Mutating an antibody Fv against a Pseudomonas pohangensis protein

The target was a cysteine rich repeat-containing protein from Pseudomonas pohangensis, possibly a single domain of it: MKKFFCALLITALLPSVSQAGNPALCYSIKNQDQKNQCLAVTQNQKALCYSIKDSDMKNACLAQVGGEQSRCYSIKDREQKERCLAEY

The starting Fv, numbered sequentially along each chain, was: VH: EVQLVESGGGLVQPGRSLRLSCAASGFTFSIYGMHWVRQAPGKGLEWVSGIGSKSSYTGYADSVKGRFTISRDNAKNSLYLQMNSLRAEDTALYYCAKDTFEDPDGPDFMSVWGQGTMVTVSS VL: DIQMTQSPSSVSASVGDRVTITCRATQGILFVLAWYQQKPGKAPKLLIYAASKLHSGVPSRFSGSGSGTDFTLTISSLQPEDFATYYCQQDLNYPYTFGGGTKVEIK

Co-folded model of the target and the binder:
């Protein structure tokens, strides 16, 4: 149920190449890596993924924003890797 | 062992269409991004189009946007470029290239290139 | 779109010479720059990625530097197999763009 809901929201809210969310909500996030991930996704800007310091989060960002499944296999944490691969 | 082989080039009149193919082997095609890069005779490299592991992640050079369509068939390990409304300036050797990375903290790059297939657009 | 400008467009050099090639981006691209080598009739070959990192199997006489907008490829002691055309490329954002190329020729 949670996977279907998340997948439907992602598909419905982020079709194709012009997916942009509301970046204003990202600026309330305190953790800098989480903020950069939020901004990268909502602004559809892969460049912001490279500002993420945590390697697993950076690779999750690059997979999501850049459409690069191979990046999921660089994630060291098993649960984060599985979440990354589930998008494919 | 990793190989990319382009095909489908040829001589065509302006305004006509061609479809290029790139057959991939020796790696897990479905998990890597792919690109088309062209080179006009005696000229430099021009990135034409890219596609992510998911076919929905695509990009195009401004010179081809609206006329060319990149696609992939992961079951056939094949990359395609549909080229419509061809112009003389589309005359080039068309390469297919595979994306990868060496440093997980660093960017991707085009690691493997095919031999190219020649497209000539001439009256 | 991000445009890449290479200079010089060509250089004549002898075996053993130091060759320096520059590449400038119209916008900041962080370190997300690659250098490719192309010999006549061949596909391009990666030399440097991430502005300064040597691709596996590339000789150490090749080096790259720079970040942001200004980048340099250096060949410390030119060898006969290094006569080729060199391209910089940004792959930070679509559309990806190459520099115009620098042809290194025998003097």
């Amino acid at each position: 149920m949670k996977k279907f809901f998340c997948a439907l929201l992602i598909t419905a809210l982020l079709p194709s190449v012009s997916q942009a969310g509301n970046p204003a909500l990202c600026y309330s996030i305190k953790n800098q890596d989480q903020k950069n991930q939020c901004l990268a996704v909502t602004q559809n800007q892969k460049a912001l993924c490279y500002s993420i310091k945590d390697s697993d989060m950076k690779n999750a960002c690059l997979a999501q924003v850049g459409g690069e499944q191979s990046r999921c296999y660089s994630i060291k944490d098993r649960e984060q890797k599985e979440r990354c691969l589930a998008e494919y | 062992e990793v190989q990319l082989v382009e095909s489908g080039g040829g001589l065509v009149q302006p305004g006509r269409s061609l479809r290029l193919s790139c057959a991939a082997s020796g790696f897990t095609f479905s998990i890597y991004g792919m690109h088309w890069v062209r080179q006009a005779p005696g000229k430099g490299l021009e990135w034409v189009s890219g596609i992510g592991s998911k076919s929905s992640y695509t990009g195009y050079a401004d010179s081809v946007k609206g006329r060319f369509t990149i696609s992939r068939d992961n079951a056939k390990n094949s990359l395609y470029l549909q080229m419509n409304s061809l112009r003389a300036e589309d005359t080039a050797l068309y390469y297919c290239a595979k994306d990868t990375f060496e440093d997980p903290d660093g960017p991707d790059f085009m690691s493997v290139w095919g031999q190219g297939t020649m497209v000539t657009v001439s009256s | 779109d991000i445009q890449m400008t290479q200079s010089p467009s060509s250089v004549s050099a002898s075996v053993g010479d130091r060759v320096t090639i520059t590449c400038r981006a119209t916008q900041g691209i962080l370190f997300v720059l690659a250098w490719y080598q192309q010999k006549p009739g061949k596909a391009p070959k990666l030399l440097i990625y991430a502005a300064s990192k040597l691709h596996s199997g590339v000789p150490s006489r090749f080096s790259g530097s720079g970040s942001g907008t200004d980048f340099t490829l250096t060949i410390s002691s030119l060898q006969p197999e290094d006569f080729a055309t060199y391209y910089c490329q940004q792959d930070l954002n679509y559309p990806y763009t190459f520099g115009g190329g620098t042809k290194v020729e025998i003097k």

All structures and binding outcomes here were computed, and none has experimental support.

The first trial changed heavy proline 104 to histidine, which was predicted to reduce affinity sharply compared with the parent, the best design so far. In CDR-H3, the backbone of Pro104 had hydrogen bonded to target Asn59 and Arg71. The variant had no reliable pose, so the cause was uncertain, but proline's rigid ring may have held the loop in shape for those bonds.

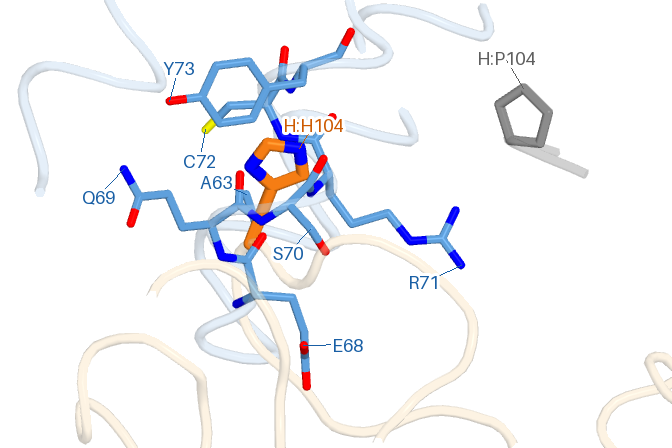
Heavy proline 104 to histidine, laid onto the parent's pose near target Ser70, Arg71 and Tyr73, with the old side chain gray, the new one orange and target residues blue. Dashes in these pictures mark polar contacts in a single prediction; some don't hold up in repeat predictions, and the text doesn't count them.

Heavy phenylalanine 109 to valine was judged inconsequential for predicted binding. Neither side chain made steady contact with the target from this CDR-H3 position. Elsewhere, heavy Ser53 gained packing on target Glu68, while hydrogen bonds from heavy Tyr57 to target Gln64 and from light Asp91 to target Lys46 disappeared. The parent was kept.

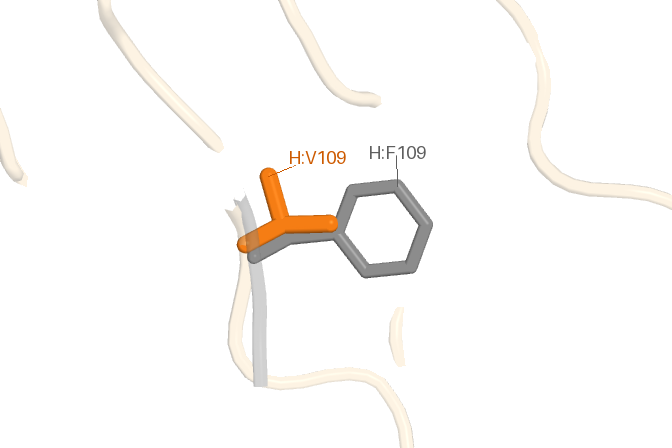
Heavy phenylalanine 109 to valine, with no target residue near enough to draw.

The next trial combined heavy tyrosine 57 to glutamine, heavy aspartate 105 to phenylalanine, light leucine 92 to proline and light asparagine 93 to valine. Modelled binding worsened greatly. In the parent, heavy Tyr57 had lain on target Gly66 and Gly67, heavy Asp105 had hydrogen bonded to target Ser55 and Lys58, and light Leu92 had packed on target Ala47 and Tyr50. Light Asn93 had no steady partner. Several contact patches were altered at once, no dependable pose emerged, and no single mutation could be blamed.

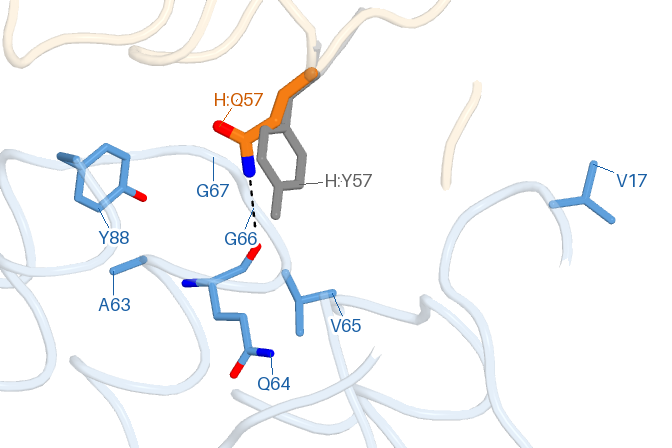
Heavy tyrosine 57 to glutamine near target Gln64, Gly66 and Gly67.

The light tyrosine 96 to tryptophan variant was expected to keep the parent's affinity. In CDR-L3, Tyr96 had hydrogen bonded to target Lys46, whereas tryptophan, lacking the hydroxyl, only grazed it. Light Leu30 gained packing on target Tyr50. The lost bond was apparently dispensable or offset, and the parent stayed.

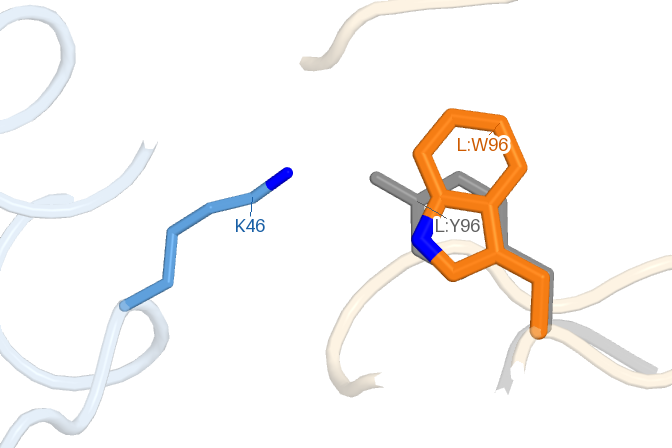
Light tyrosine 96 to tryptophan beside target Lys46.

Heavy tyrosine 32 to arginine, glycine 33 to glutamate, phenylalanine 101 to tyrosine and aspartate 103 to leucine were together predicted to weaken binding severely. Heavy Tyr32 and Phe101 had packed on target Ser70, the backbone of heavy Gly33 had bonded to target Glu68, and heavy Asp103 had only brushed target Arg71. No trustworthy pose was found. A glutamate so near target Glu68 could have been repelled, though that mutation was not tested alone.

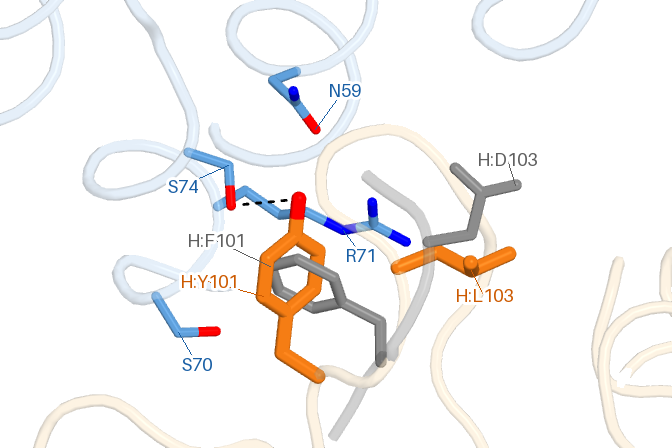
Heavy phenylalanine 101 to tyrosine and aspartate 103 to leucine near target Asn59, Ser70, Arg71 and Ser74.

For heavy proline 107 to tyrosine, the computed verdict was detrimental. Both residues packed on target Tyr50, and heavy Asp108 gained a salt bridge with target Lys46, but heavy Asp105 lost its hydrogen bond to target Ser55. Replacing a compact, rigid residue with a large one may have disturbed the neighboring stretch of CDR-H3.

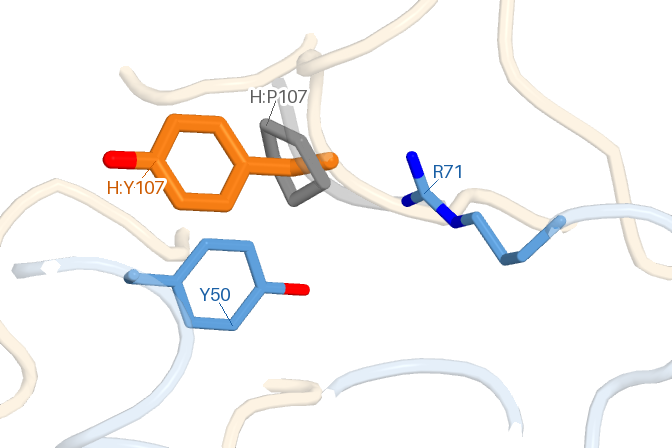
Heavy proline 107 to tyrosine near target Tyr50 and Arg71.

With heavy tyrosine 57 to phenylalanine, modelled binding held. Removing the hydroxyl from this CDR-H2 residue cost the hydrogen bond to the backbone of target Gln64, while the ring still rested on target Gly66 and Gly67. That bond therefore seemed to contribute little. With nothing gained, the parent was retained.

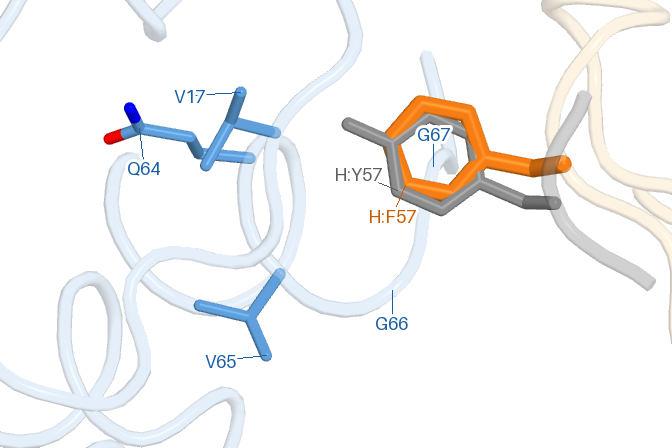
Heavy tyrosine 57 to phenylalanine beside target Gln64, Gly66 and Gly67.

The heavy aspartate 99 to phenylalanine variant was expected to gain affinity. In CDR-H3, Asp99 had held a negative charge close to target Glu68, which is also negative. Phenylalanine made only glancing contact with that glutamate, so the benefit probably came from relieving repulsion more than from new packing. This variant became the parent.

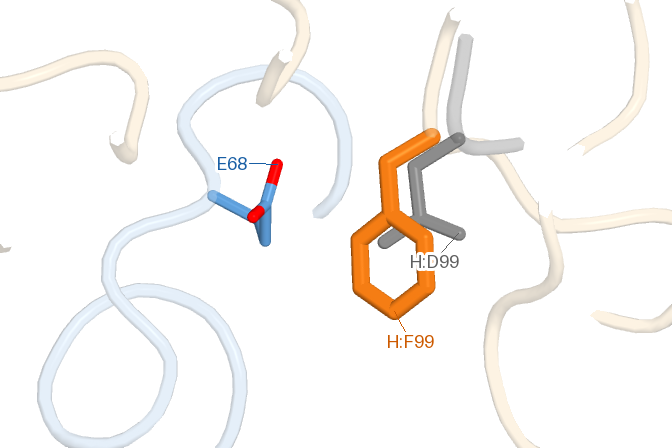
Heavy aspartate 99 to phenylalanine beside target Glu68.

Heavy isoleucine 31 to valine, glycine 33 to alanine, tyrosine 57 to glutamate and aspartate 108 to threonine were jointly predicted to cut affinity substantially. Heavy Val31 kept hold of target Gln69 and Ser70 but no longer packed on Tyr73. Heavy Ala33 lost the backbone bond to target Glu68, heavy Glu57 packed on target Gly67 but not Gly66, and heavy Thr108 gave up the salt bridge with target Arg71. Heavy Pro107 also left target Tyr50. A new salt bridge between heavy Asp105 and target Lys58 evidently did not compensate, though the losses could not be weighed separately.

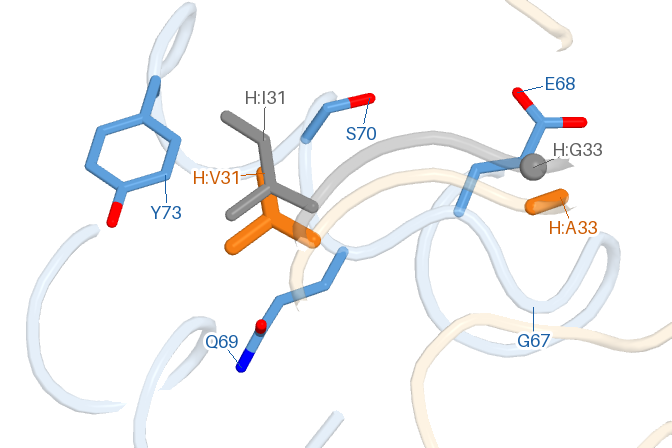
Heavy isoleucine 31 to valine and glycine 33 to alanine along target Gly67 to Ser70 and Tyr73.

The combination of heavy isoleucine 31 to threonine, glycine 33 to histidine, lysine 54 to valine and aspartate 105 to tyrosine was computed to be highly detrimental. Heavy Ile31 had packed on target Gln69, Ser70 and Tyr73, and heavy Lys54 had reached target Glu87 and Tyr88. Histidine added bulk where glycine had approached target Glu68, and tyrosine replaced the small acid bonded to target Ser55. Without a credible pose, crowding remained only a possible explanation.

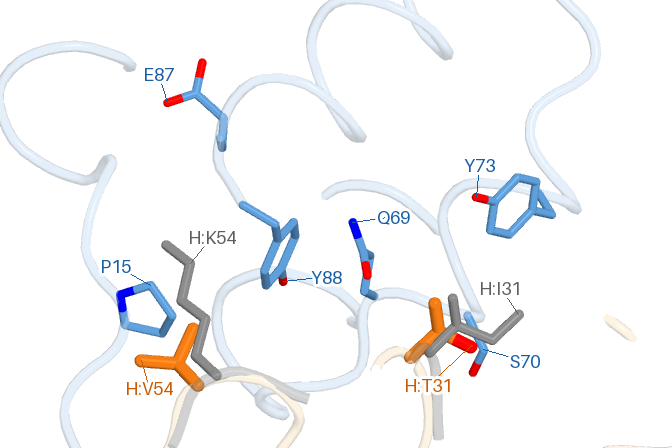
Heavy isoleucine 31 to threonine and lysine 54 to valine near target Gln69, Ser70, Tyr73, Glu87 and Tyr88.

Another trial introduced heavy serine 53 to leucine, tyrosine 57 to leucine, phenylalanine 101 to glutamine and glycine 106 to glutamate. Predicted binding fell steeply, and the variant could not be placed with confidence. Heavy Ser53 had hydrogen bonded to the backbone of target Gly67 and Gln69, and the backbone of heavy Gly106 to target Arg71. Larger residues may not have fitted these close approaches, but the aromatic rings at heavy 57 and 101 were removed at the same time.

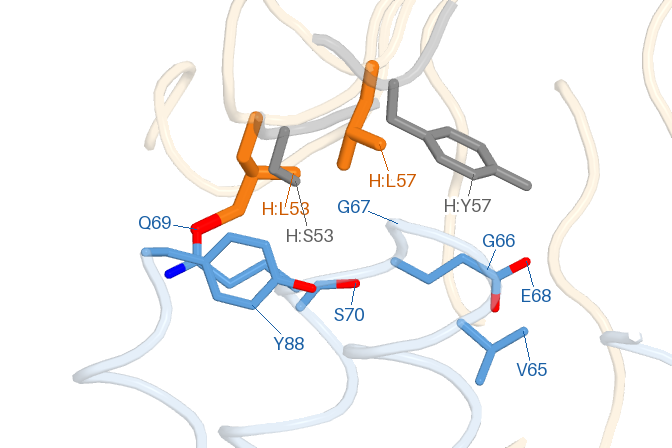
Heavy serine 53 to leucine and tyrosine 57 to leucine near target Val65 to Ser70.

The variant carrying heavy serine 30 to aspartate, tyrosine 32 to leucine, glycine 33 to aspartate and phenylalanine 99 to tyrosine was expected to lose much of its affinity. Heavy Ser30 and Phe99 had made only marginal contacts, while heavy Tyr32 had packed on target Ser70 and heavy Gly33 had bonded to target Glu68. No reliable pose resulted. Asp33 would have brought negative charge back beside that glutamate, a plausible but unisolated cause.

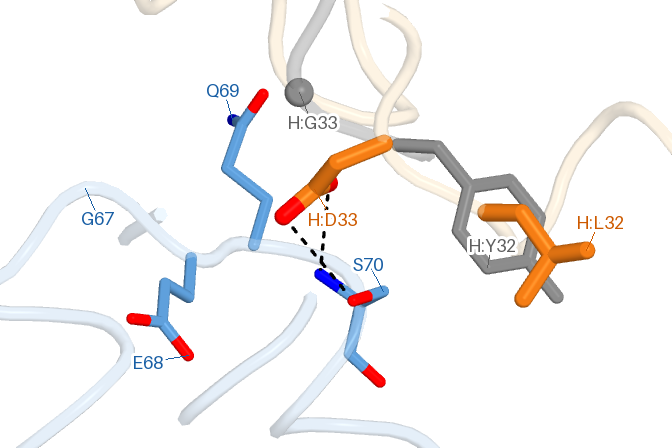
Heavy glycine 33 to aspartate and tyrosine 32 to leucine near target Gly67, Glu68, Gln69 and Ser70.

Heavy phenylalanine 101 to leucine, on its own, was predicted to reduce affinity markedly. The ring had spanned target Ser70, Arg71 and Ser74 on a helix, whereas leucine packed only on Arg71. Hydrophobicity alone thus appeared insufficient, and the breadth of the flat ring probably mattered.

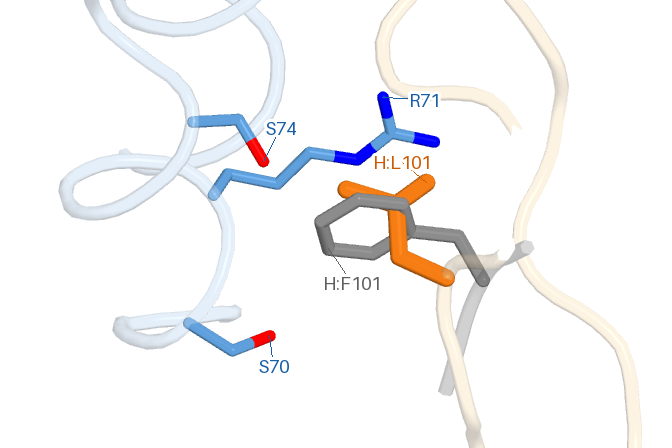
Heavy phenylalanine 101 to leucine against target Ser70, Arg71 and Ser74.

Heavy aspartate 108 to tyrosine was judged strongly detrimental to modelled binding. Asp108 had sat near target Glu68, as Asp99 once did, but it had also formed a salt bridge with target Arg71. Tyrosine packed on target Lys46, Glu68 and Arg71 and hydrogen bonded to the arginine, while backbone bonds from heavy Asp105 to target Lys58 and light Asp91 to target Lys46 were lost. The charge pair seemed worth more than the added packing and relieved repulsion.

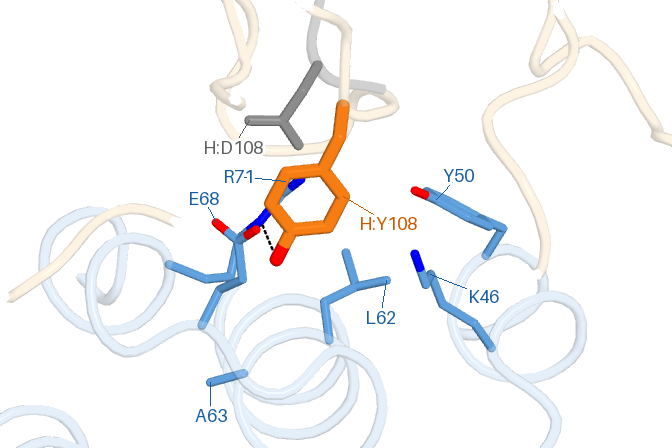
Heavy aspartate 108 to tyrosine among target Lys46, Tyr50, Glu68 and Arg71.

When light leucine 92 was changed to glutamate, computed binding worsened. Leucine had packed on target Ala47 and Tyr50, and glutamate kept only Ala47. Light Asn93 gained a hydrogen bond to the backbone of target Lys46, while heavy Phe101 slipped off target Ser74. A charged side chain was probably a poor match for this largely nonpolar patch.

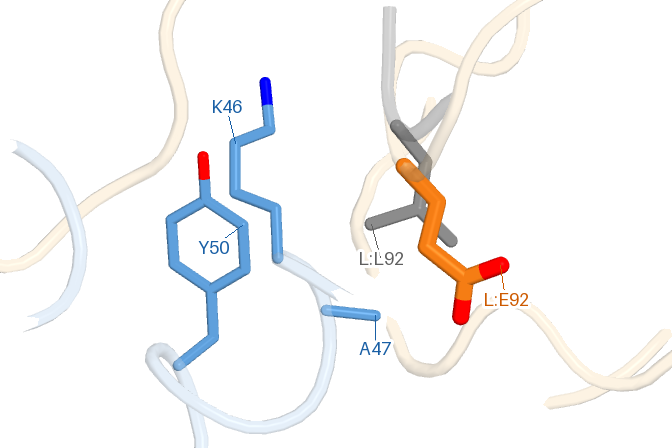
Light leucine 92 to glutamate near target Lys46, Ala47 and Tyr50.

The variant with heavy glycine 52 to alanine, lysine 54 to asparagine, tyrosine 57 to asparagine and threonine 100 to serine was expected to bind more tightly. Heavy Ala52 packed on target Gly67, which glycine had only skimmed. Heavy Asn54 gave up target Glu87 and Tyr88 for packing and a backbone hydrogen bond with Gly67. Heavy Asn57 exchanged ring packing for a hydrogen bond to the backbone of target Gly66, and position 100 still had no steady contact. Heavy Ile31 and Ser53 gained bonds to target Ser70 and Glu68, respectively. Glycines leave their backbone exposed, which may explain why compact, hydrogen bonding residues suited this stretch. No mutation could be credited alone, and all were carried into the new parent.

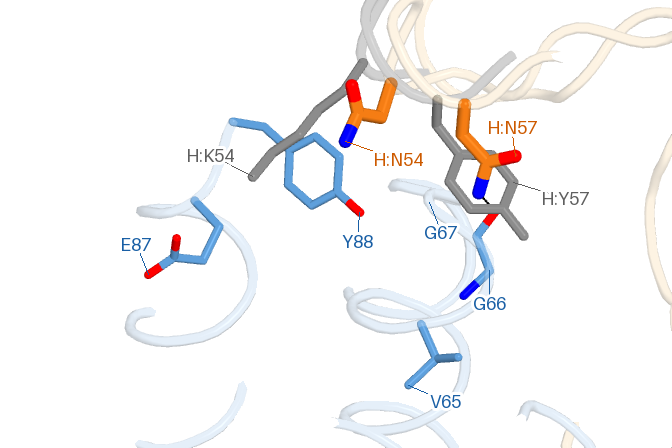
Heavy tyrosine 57 to asparagine and lysine 54 to asparagine near target Gly66, Gly67, Glu87 and Tyr88.

Heavy proline 107 to tyrosine, tried on this parent, was predicted to reduce affinity greatly. The pose shifted, and Tyr107 packed on target Tyr73 instead of Tyr50. New contacts appeared, including a hydrogen bond from heavy Asp103 to target Ser74, but the recently gained bonds of heavy Ile31, Ser53 and Asn54 were lost. Tyrosine had now fared worse in both backgrounds, suggesting that proline helped seat the loop.

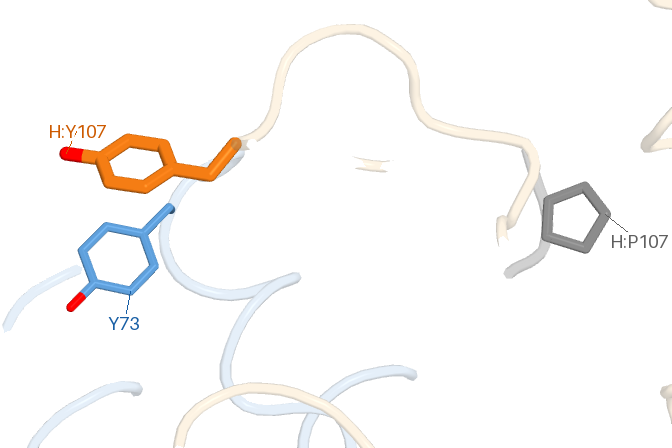
Heavy proline 107 to tyrosine near target Tyr73, with the parent laid onto the new pose.

The best design therefore carried heavy Ala52, Asn54, Asn57, Phe99 and Ser100, with the light chain unchanged. It was predicted to bind far better than the start, with moderate confidence in its interface. Its sequence was: VH: EVQLVESGGGLVQPGRSLRLSCAASGFTFSIYGMHWVRQAPGKGLEWVSGIASNSSNTGYADSVKGRFTISRDNAKNSLYLQMNSLRAEDTALYYCAKFSFEDPDGPDFMSVWGQGTMVTVSS VL: DIQMTQSPSSVSASVGDRVTITCRATQGILFVLAWYQQKPGKAPKLLIYAASKLHSGVPSRFSGSGSGTDFTLTISSLQPEDFATYYCQQDLNYPYTFGGGTKVEIK

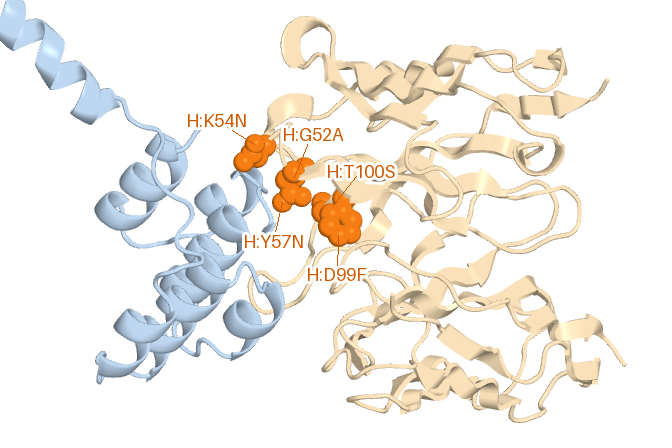
The final complex, with the target pale blue, the binder pale orange and side chains that differ from the start as orange spheres.

Overall, the predictions favored a binder that closely followed target Gly66 to Arg71, using compact residues at heavy 52, 53, 54 and 57 and packing from heavy Ile31 and Tyr32. They favored an uncharged residue at heavy 99 beside target Glu68, an aspartate at heavy 108 to pair with target Arg71, and phenylalanine at heavy 101 across target Ser70 and Arg71. The prolines at heavy 104 and 107 were best kept, as was nonpolar packing on target Tyr50, shared by heavy Pro107 and light Phe31, Val32 and Leu92. Heavy 109 and light 96 tolerated the substitutions tried. The predictions argued against unpaired negative charge near target Glu68, an acid at light 92, and trading the salt bridge for bulk. Every variant that replaced heavy Gly33 or Asp105 also fared badly, though always alongside other mutations, so keeping them was a more tentative preference.